A lone glutamate interrupts an otherwise nonpolar loop on the addiction module toxin RelE from Campylobacterota. That loop, with the helix before it and the strands beside it, formed the site for a series of antibody Fv mutants. Every gain or loss in binding described here was a computed prediction, as was every structure, and none was checked by experiment.

Target sequence: MKWKINYYHNQNNKSPVKEWLETVGHEPKAEIFKIFEMLSTYGVELGLPFVRPIENKLYEVRAKDKSGIYRVLYFAYKEKTFVMLHGFQKKTQTTPRKEIEVALKRMKEVQNG

Starting design: VH: QVQLQESGPGLVKPSETLSLTCTVSGFIVSSMVIHWVRQAPGKGLEWLGVIWGSGFKFYNTPFTSRLTISVDTSKNQFSLKLSSVTAADTAVYYCARSFVLAFKHWGQGTLVTVSS VL: EIVLTQSPDFQSVTPKEKVTITCRASQSVGIALHWYQQKPDQSPKLLIKHRNELESGIPSRFSGSGSGTDFTLTINSLEAEDAATYYCQQDDILPLTFGQGTKLEIK

Computed backbone of the complex, before any changes:
Amino acid sequence: MKWKINYYHNQNNKSPVKEWLETVGHEPKAEIFKIFEMLSTYGVELGLPFVRPIENKLYEVRAKDKSGIYRVLYFAYKEKTFVMLHGFQKKTQTTPRKEIEVALKRMKEVQNG
Amino acid sequence: QVQLQESGPGLVKPSETLSLTCTVSGFIVSSMVIHWVRQAPGKGLEWLGVIWGSGFKFYNTPFTSRLTISVDTSKNQFSLKLSSVTAADTAVYYCARSFVLAFKHWGQGTLVTVSS
Amino acid sequence: EIVLTQSPDFQSVTPKEKVTITCRASQSVGIALHWYQQKPDQSPKLLIKHRNELESGIPSRFSGSGSGTDFTLTINSLEAEDAATYYCQQDDILPLTFGQGTKLEIK
């Protein structure tokens, strides 16, 4: 049974990660959505090289092409649902702490609300 | 409930090809991700590679020239072949199912001995 | 490749004692570190995932801690059935790797 892919929405009912995805070039966006489809198909069995754990319940989608390295932070929520929290283009091998903190705050909002 | 069962020849001669199957019941292999892990007698665990139900795969570096992992959706099976075996390939071979993070479901393992 | 080094390799222990096993990674694995128990002639059994999440059905005397490069598995008040070999495993980066193992025996 497939998992749903949902997106974080703020109090104004906007999704920063969806808006970010619209700024991503065609090829890297296609790679990101291919991994989303894999998440939908394989669920929590999907792992490296496509996704990895970051901390606690937080995971990252790992996409790249010749234009750069792209990450989408997400978590597994109720009812076989993955919630996409935060997207960014990575400049280094490690995920910056500030990007993780954005995703953690959004994750708590989804869990509380 | 999902069950994994390894099967293979038990004994393989040096320089030949070791062939194993992982038979799956209770789930469709097209939606699975399976890892192969081995353990030489008295030794630790060694990860060999991973295959998705789609056929996408990734091998551990030392094995890239000798290892072939495959999936057969019609038989609901995963397979492993290791060519040019030596005594160092004597081990218990496991197929295991990973949930993003950790190996929760393991087959019982099958011992393969490489001996002349 | 990330090398996981466990300590000790072997420990002879008395029932009801506290046992601590360590796992050191050659580079940070964040929280992507798991612990397994393996008894003779059996498949490995998952104890703890993500450094400190106890797997369902595992006794609460087992706990884990750590992050980055230094991790511990703790058995509070060891029981006779805990005699086994313990492995840590990382899945932060491919290839997936295991520690060399820690064998616990009862005195």

Binder residues are marked HC (heavy chain) or LC (light chain) and numbered sequentially along each chain, not by an antibody scheme. Each mutant was made from and compared with the working design, the best one so far. At first this was the starting design, which could not be placed reliably on the target.

LC L94V, in CDR-L3, decreased predicted affinity. Valine is shorter than leucine and branches closer to the backbone, but neither version had a dependable binding geometry, so contacts could not explain the loss. LC Leu94 stayed.

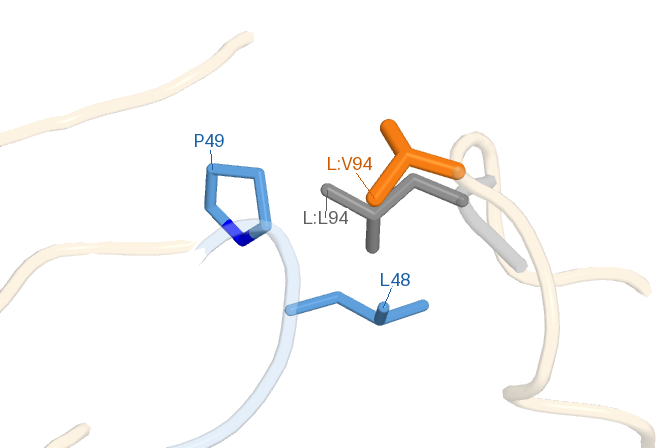
LC L94V near target Leu48 and Pro49, with the old side chain in gray, the new one in orange and target residues in blue. Here and below, any dashes link polar atoms that lie close in one sampled model; the text counts only contacts that most of the models share.

With LC H50Y, in CDR-L2, the mutant came out behind in the prediction. The substitution exchanged an imidazole for a larger phenol ring. Placement was uncertain both before and after, leaving the cause open, and the histidine was retained.

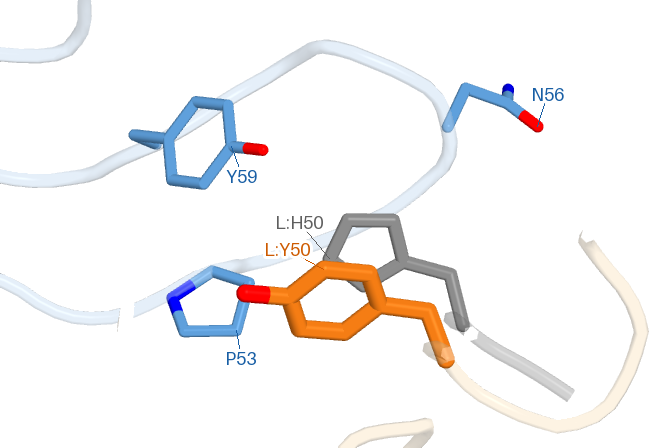
LC H50Y with target Pro53, Asn56 and Tyr59.

LC D92Y, in CDR-L3, increased predicted affinity. The complex could now be modelled with confidence, and the new tyrosine lay against target Arg52. Aspartate might seem the natural partner for arginine, but an aromatic ring offers a broad face to its flat guanidinium group and aliphatic stem, which may have suited this spot better. This mutant became the working design.

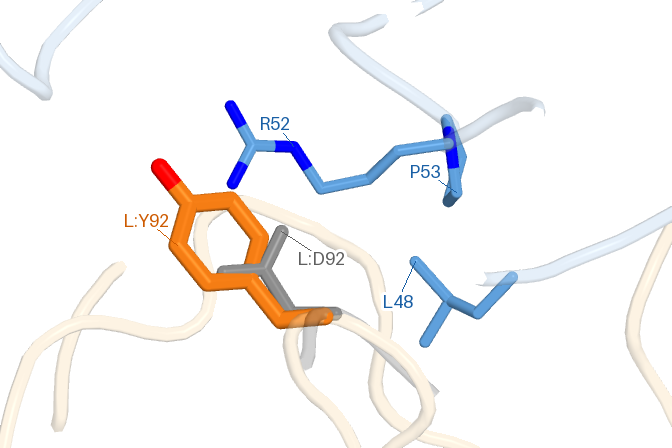
LC D92Y beside target Leu48, Arg52 and Pro53.

LC E53Y, in CDR-L2, came out far behind in the prediction and was dropped. The glutamate had only grazed target Asn56, yet with tyrosine the Fv no longer had a reliable placement. So light a contact did not explain so large a loss, though the missing charge or added bulk may have mattered.

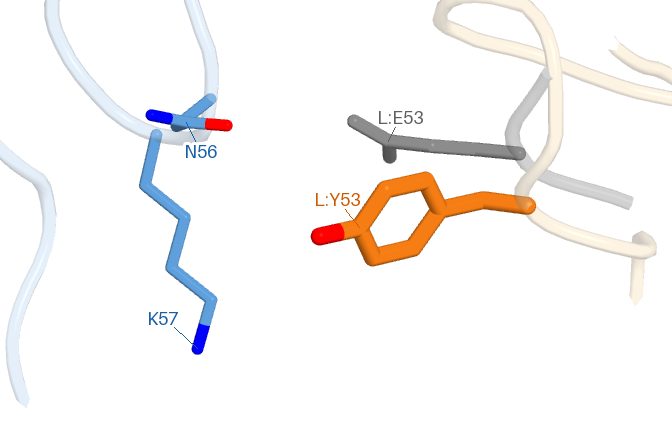
LC E53Y near target Asn56 and Lys57.

For HC R97K, at the base of CDR-H3, predicted affinity decreased sharply. Arginine had formed a salt bridge with target Glu45, the loop's glutamate, whereas lysine gave no trustworthy complex. Since both are positive, the pairing probably depended on arginine's longer reach or the hydrogen-bond geometry of its guanidinium group. The arginine stayed.

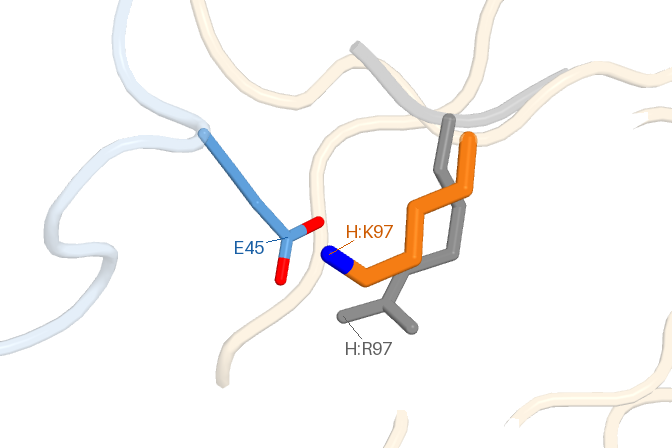
HC R97K laid onto the earlier design's pose, with target Glu45.

HC W52S, in CDR-H2, brought a large decrease in predicted affinity and was set aside. Tryptophan had rested against target Tyr42, Leu46, Pro49 and Phe50, and the serine mutant could not be positioned with any certainty. A small polar side chain presumably left this hydrophobic patch uncovered.

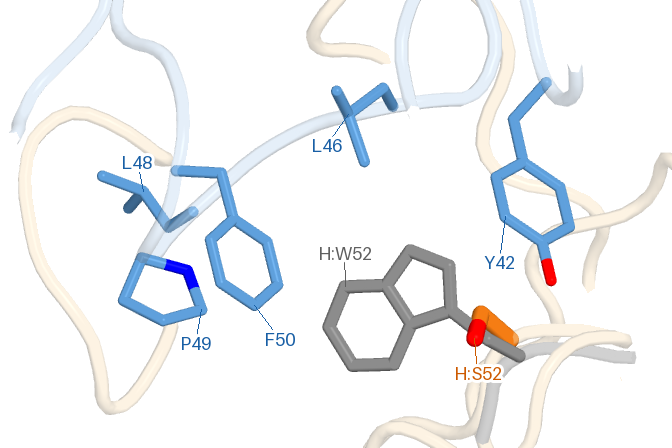
HC W52S laid onto the earlier design's pose, with target Tyr42, Leu46, Leu48, Pro49 and Phe50.

HC F56Q, also in CDR-H2, came out ahead in the prediction and was carried forward. Glutamine lay against target Phe50 just as phenylalanine had, so the local contact did not explain the gain. Elsewhere, LC Asn52 and LC Glu53 gained hydrogen bonds to target Asn56, and LC Glu53 also settled against that residue. A shift in how the whole Fv sat may have been responsible.

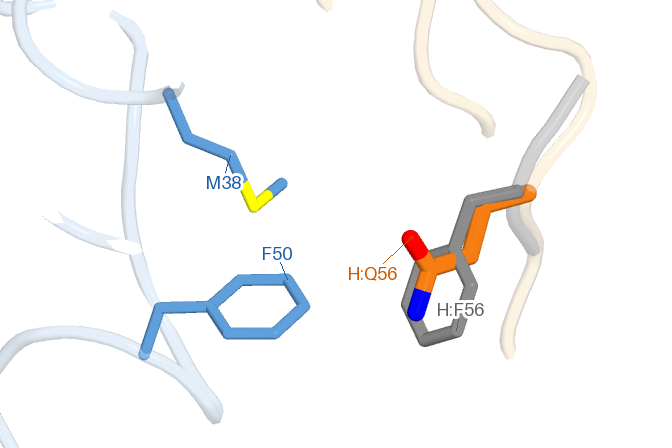
HC F56Q with target Met38 and Phe50.

HC W52L brought a large increase in predicted affinity. In the working design, tryptophan had touched target Met38, Tyr42, Leu46, Pro49 and Phe50. Leucine kept only Tyr42 and Phe50, while nearby HC Phe58 gained contact with target Phe50. Taken with the serine result, this suggested that the position needed a hydrophobic side chain, and that a medium-sized one let its neighbours fit better than the bulky indole did. The leucine joined the working design.

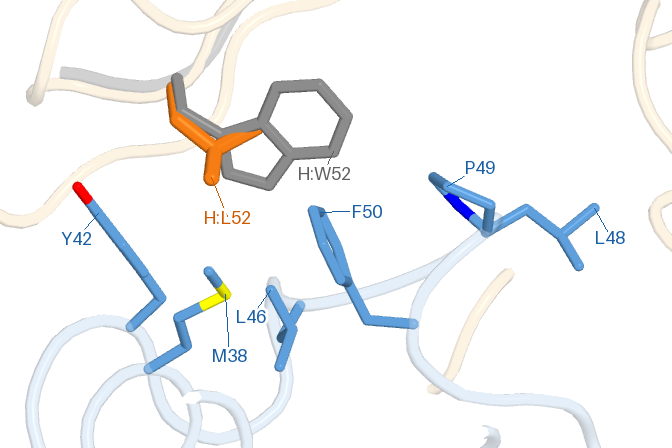
HC W52L among target Met38, Tyr42, Leu46, Leu48, Pro49 and Phe50.

HC S54K, in CDR-H2, left predicted affinity about the same. Both residues made a backbone hydrogen bond to target Tyr42, a kind of bond that can survive a change of side chain. Lysine also leaned on that tyrosine, to no evident benefit, so serine remained.

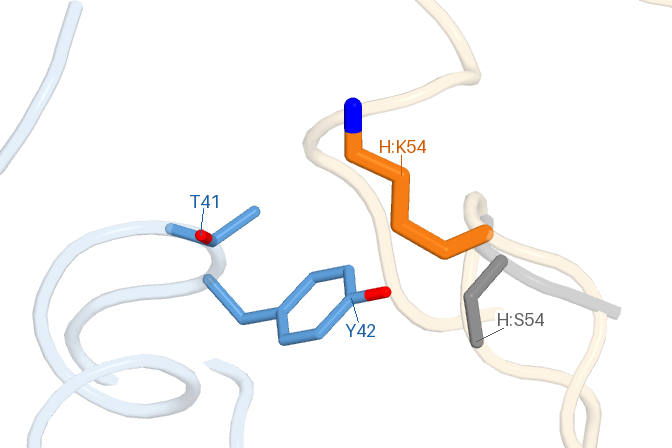
HC S54K beside target Thr41 and Tyr42.

HC S31Y, in CDR-H1, came out level in the prediction and was not kept. Serine had brushed target Thr41, Tyr42 and Glu45, and tyrosine made firmer contact with Thr41. The position probably lay at the rim of the interface, where a ring could touch the target while staying largely exposed to water.

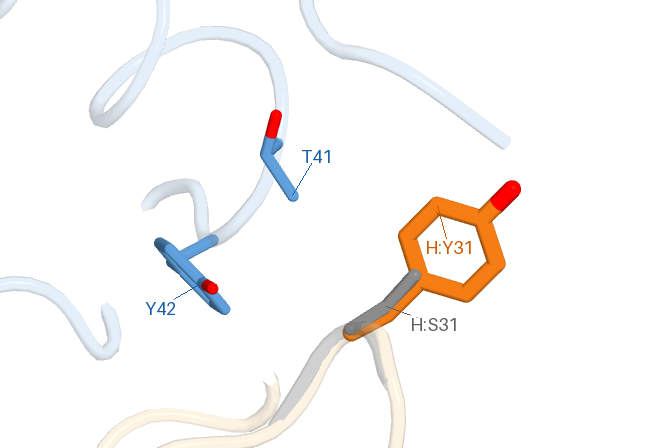
HC S31Y near target Thr41 and Tyr42.

With HC R97N, the mutant fell far behind in the prediction. The salt bridge to target Glu45 gave way to an uncertain binding geometry. Asparagine is short and neutral, and since lysine had also fared badly, the glutamate appeared to need both the charge and the shape of arginine, which again stayed.

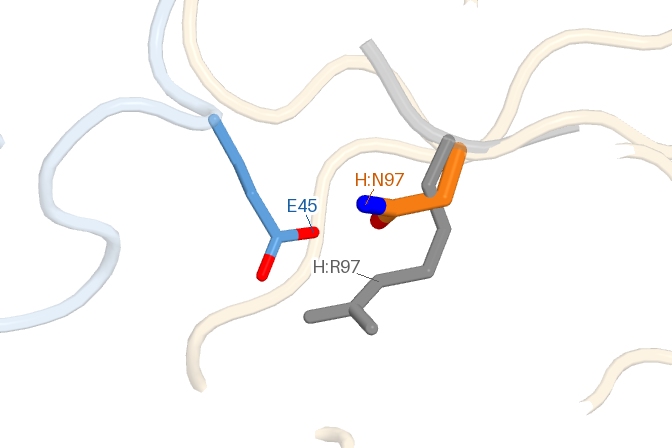
HC R97N laid onto the earlier design's pose, with target Glu45.

HC S31M made no appreciable difference to predicted affinity. In place of serine's faint contacts with target Thr41, Tyr42 and Glu45, the flexible methionine reached Met1 and Lys2 at the target's N-terminus. As with tyrosine, extra contact from this position seemed to be worth little, and serine was retained.

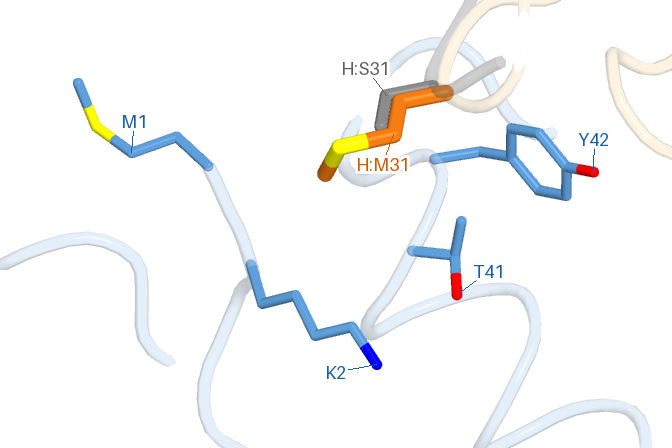
HC S31M with target Met1, Lys2, Thr41 and Tyr42.

For HC V100F, in CDR-H3, predicted affinity increased. Valine had made a main-chain hydrogen bond with the backbone of target Val44 and nestled against Val44 and Tyr59. Phenylalanine preserved all of this and also reached target Ala76. The larger ring probably filled nonpolar space that valine had left open, and it was carried forward.

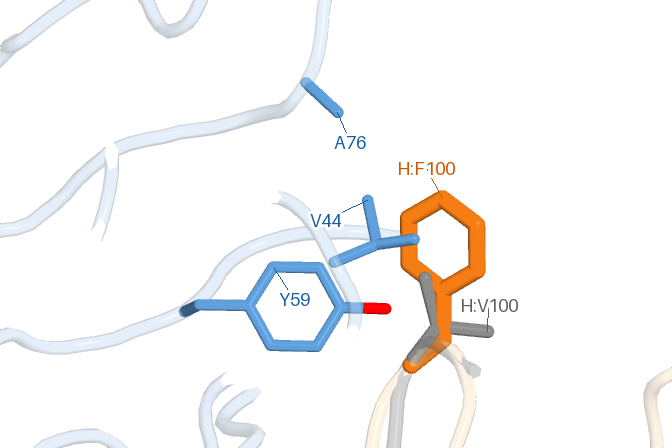
HC V100F among target Val44, Tyr59 and Ala76.

HC M32V, in CDR-H1, roughly tied with the working design in the prediction. Long methionine and short, branched valine both merely skimmed target Tyr42 and Glu45, suggesting that neither contributed much to the interface. Methionine stayed.

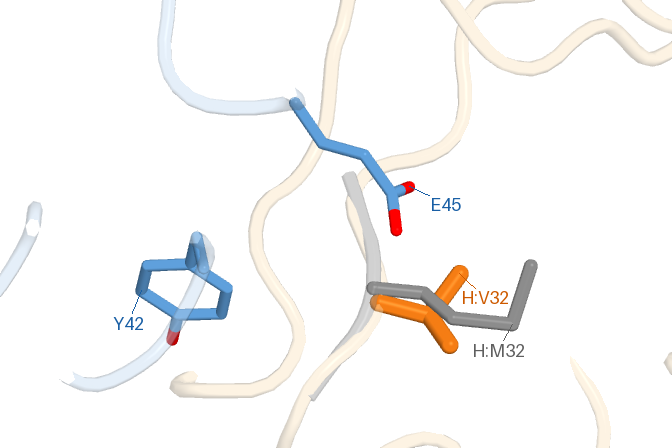
HC M32V near target Tyr42 and Glu45.

After LC I93E, in CDR-L3, predicted affinity held steady. Isoleucine had made glancing contact with target Leu48, and glutamate lightly touched both Leu48 and Arg52. The opposite charges formed no salt bridge, which may be why their proximity brought no reward. The substitution was not adopted.

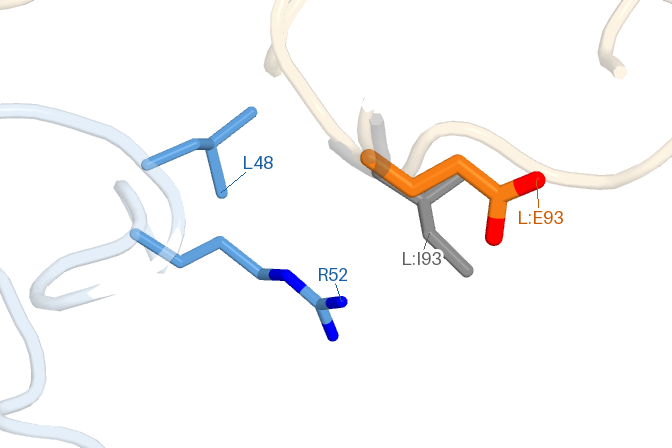
LC I93E with target Leu48 and Arg52.

HC F58Y, in CDR-H2, left predicted affinity essentially unchanged. Either ring lay against target Pro49 and Phe50. The shared aromatic surface apparently did the work, with little role for the added hydroxyl, and phenylalanine remained.

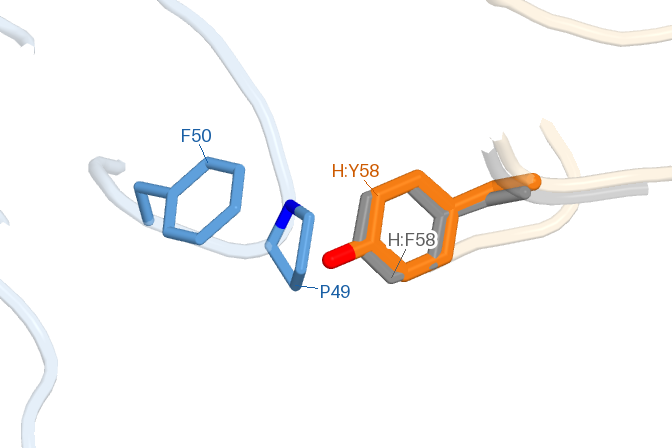
HC F58Y beside target Pro49 and Phe50.

LC I93N came out about even in the prediction. Asparagine traded isoleucine's marginal contact with target Leu48 for a hydrogen bond to target Arg52. An exposed hydrogen bond often just replaces one made with water, which could explain the lack of gain. Isoleucine was kept.

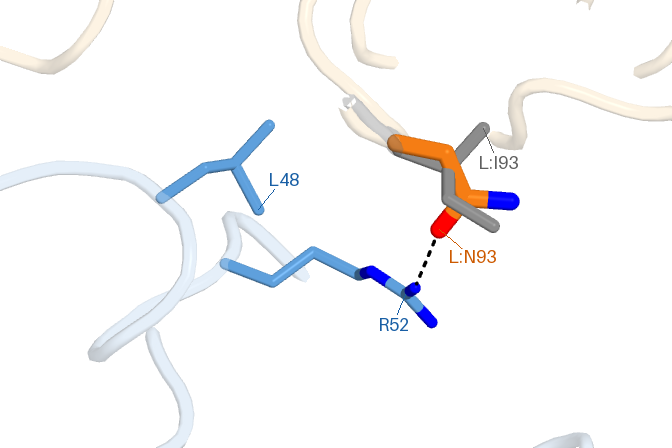
LC I93N with target Leu48 and Arg52.

With HC F99M, in CDR-H3, predicted affinity scarcely moved. Phenylalanine had covered target Val44 and Glu45, whereas methionine met only Val44. Meanwhile, HC Arg97 gained close contact with target Glu45, and HC Phe100 lost its contact with target Ala76. These changes may have offset one another, and the working design stayed as it was.

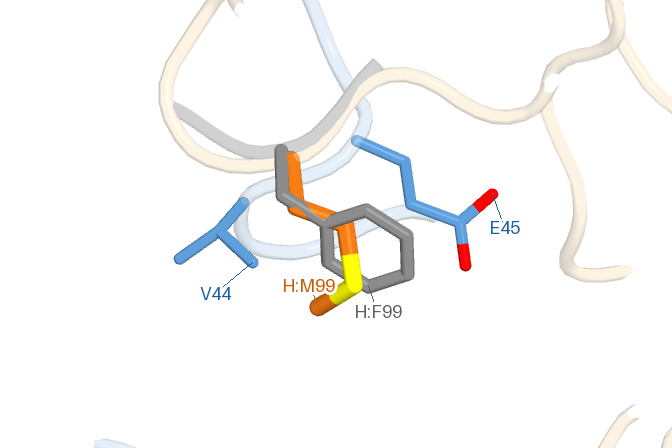
HC F99M near target Val44 and Glu45.

The best design overall carried LC D92Y + HC F56Q + HC W52L + HC V100F. It came out far ahead of the start in the prediction, with a confidently modelled interface.

Final design: VH: QVQLQESGPGLVKPSETLSLTCTVSGFIVSSMVIHWVRQAPGKGLEWLGVILGSGQKFYNTPFTSRLTISVDTSKNQFSLKLSSVTAADTAVYYCARSFFLAFKHWGQGTLVTVSS VL: EIVLTQSPDFQSVTPKEKVTITCRASQSVGIALHWYQQKPDQSPKLLIKHRNELESGIPSRFSGSGSGTDFTLTINSLEAEDAATYYCQQDYILPLTFGQGTKLEIK

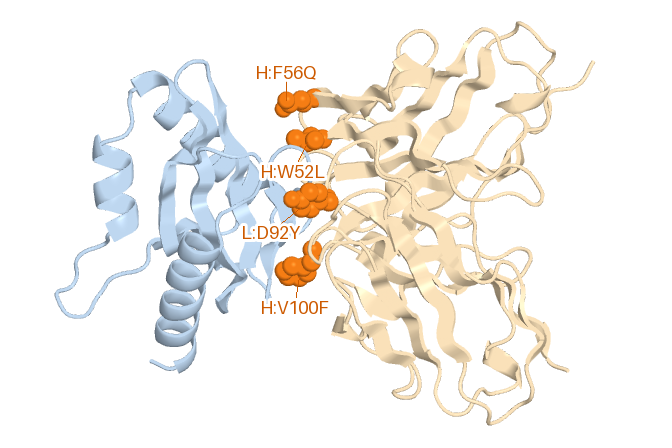
The whole final complex, with the target in pale blue, the binder in pale orange and the side chains that differ from the start as orange spheres.

The predictions favored a binder that paired target Glu45 with an arginine at HC 97 and covered the surrounding surface with nonpolar side chains. In CDR-H3, HC Phe100 reached target Val44, Tyr59 and Ala76, HC Leu101 lay against target Gly47, Val51, Arg52, Pro53 and Tyr59, and HC 99 accepted phenylalanine or methionine. The target patch of Tyr42, Pro49 and Phe50 was best served by leucine at HC 52 and an aromatic ring at HC 58, with glutamine preferred over phenylalanine at HC 56. Backbone hydrogen bonds tied HC Val33, Ser54 and Phe100 to target Glu45, Tyr42 and Val44, respectively.

On the light chain, the predictions favored tyrosine at LC 92 against target Arg52, histidine at LC 50 against target Pro53 and Tyr59, and leucine at LC 94 against target Leu48. LC Ile31 and Ala32 covered the target from Pro53 to Glu55, and LC Arg51 formed a salt bridge with target Glu55, although no mutant tested those positions.

The substitutions to avoid, by the same predictions, were lysine or asparagine at HC 97, serine at HC 52, tyrosine at LC 50 or LC 53, and valine at LC 94. Added contacts from HC 31, HC 54 and LC 93 brought no predicted gain, which suggested that a close fit around the target's loop mattered more than extra contact at its edges.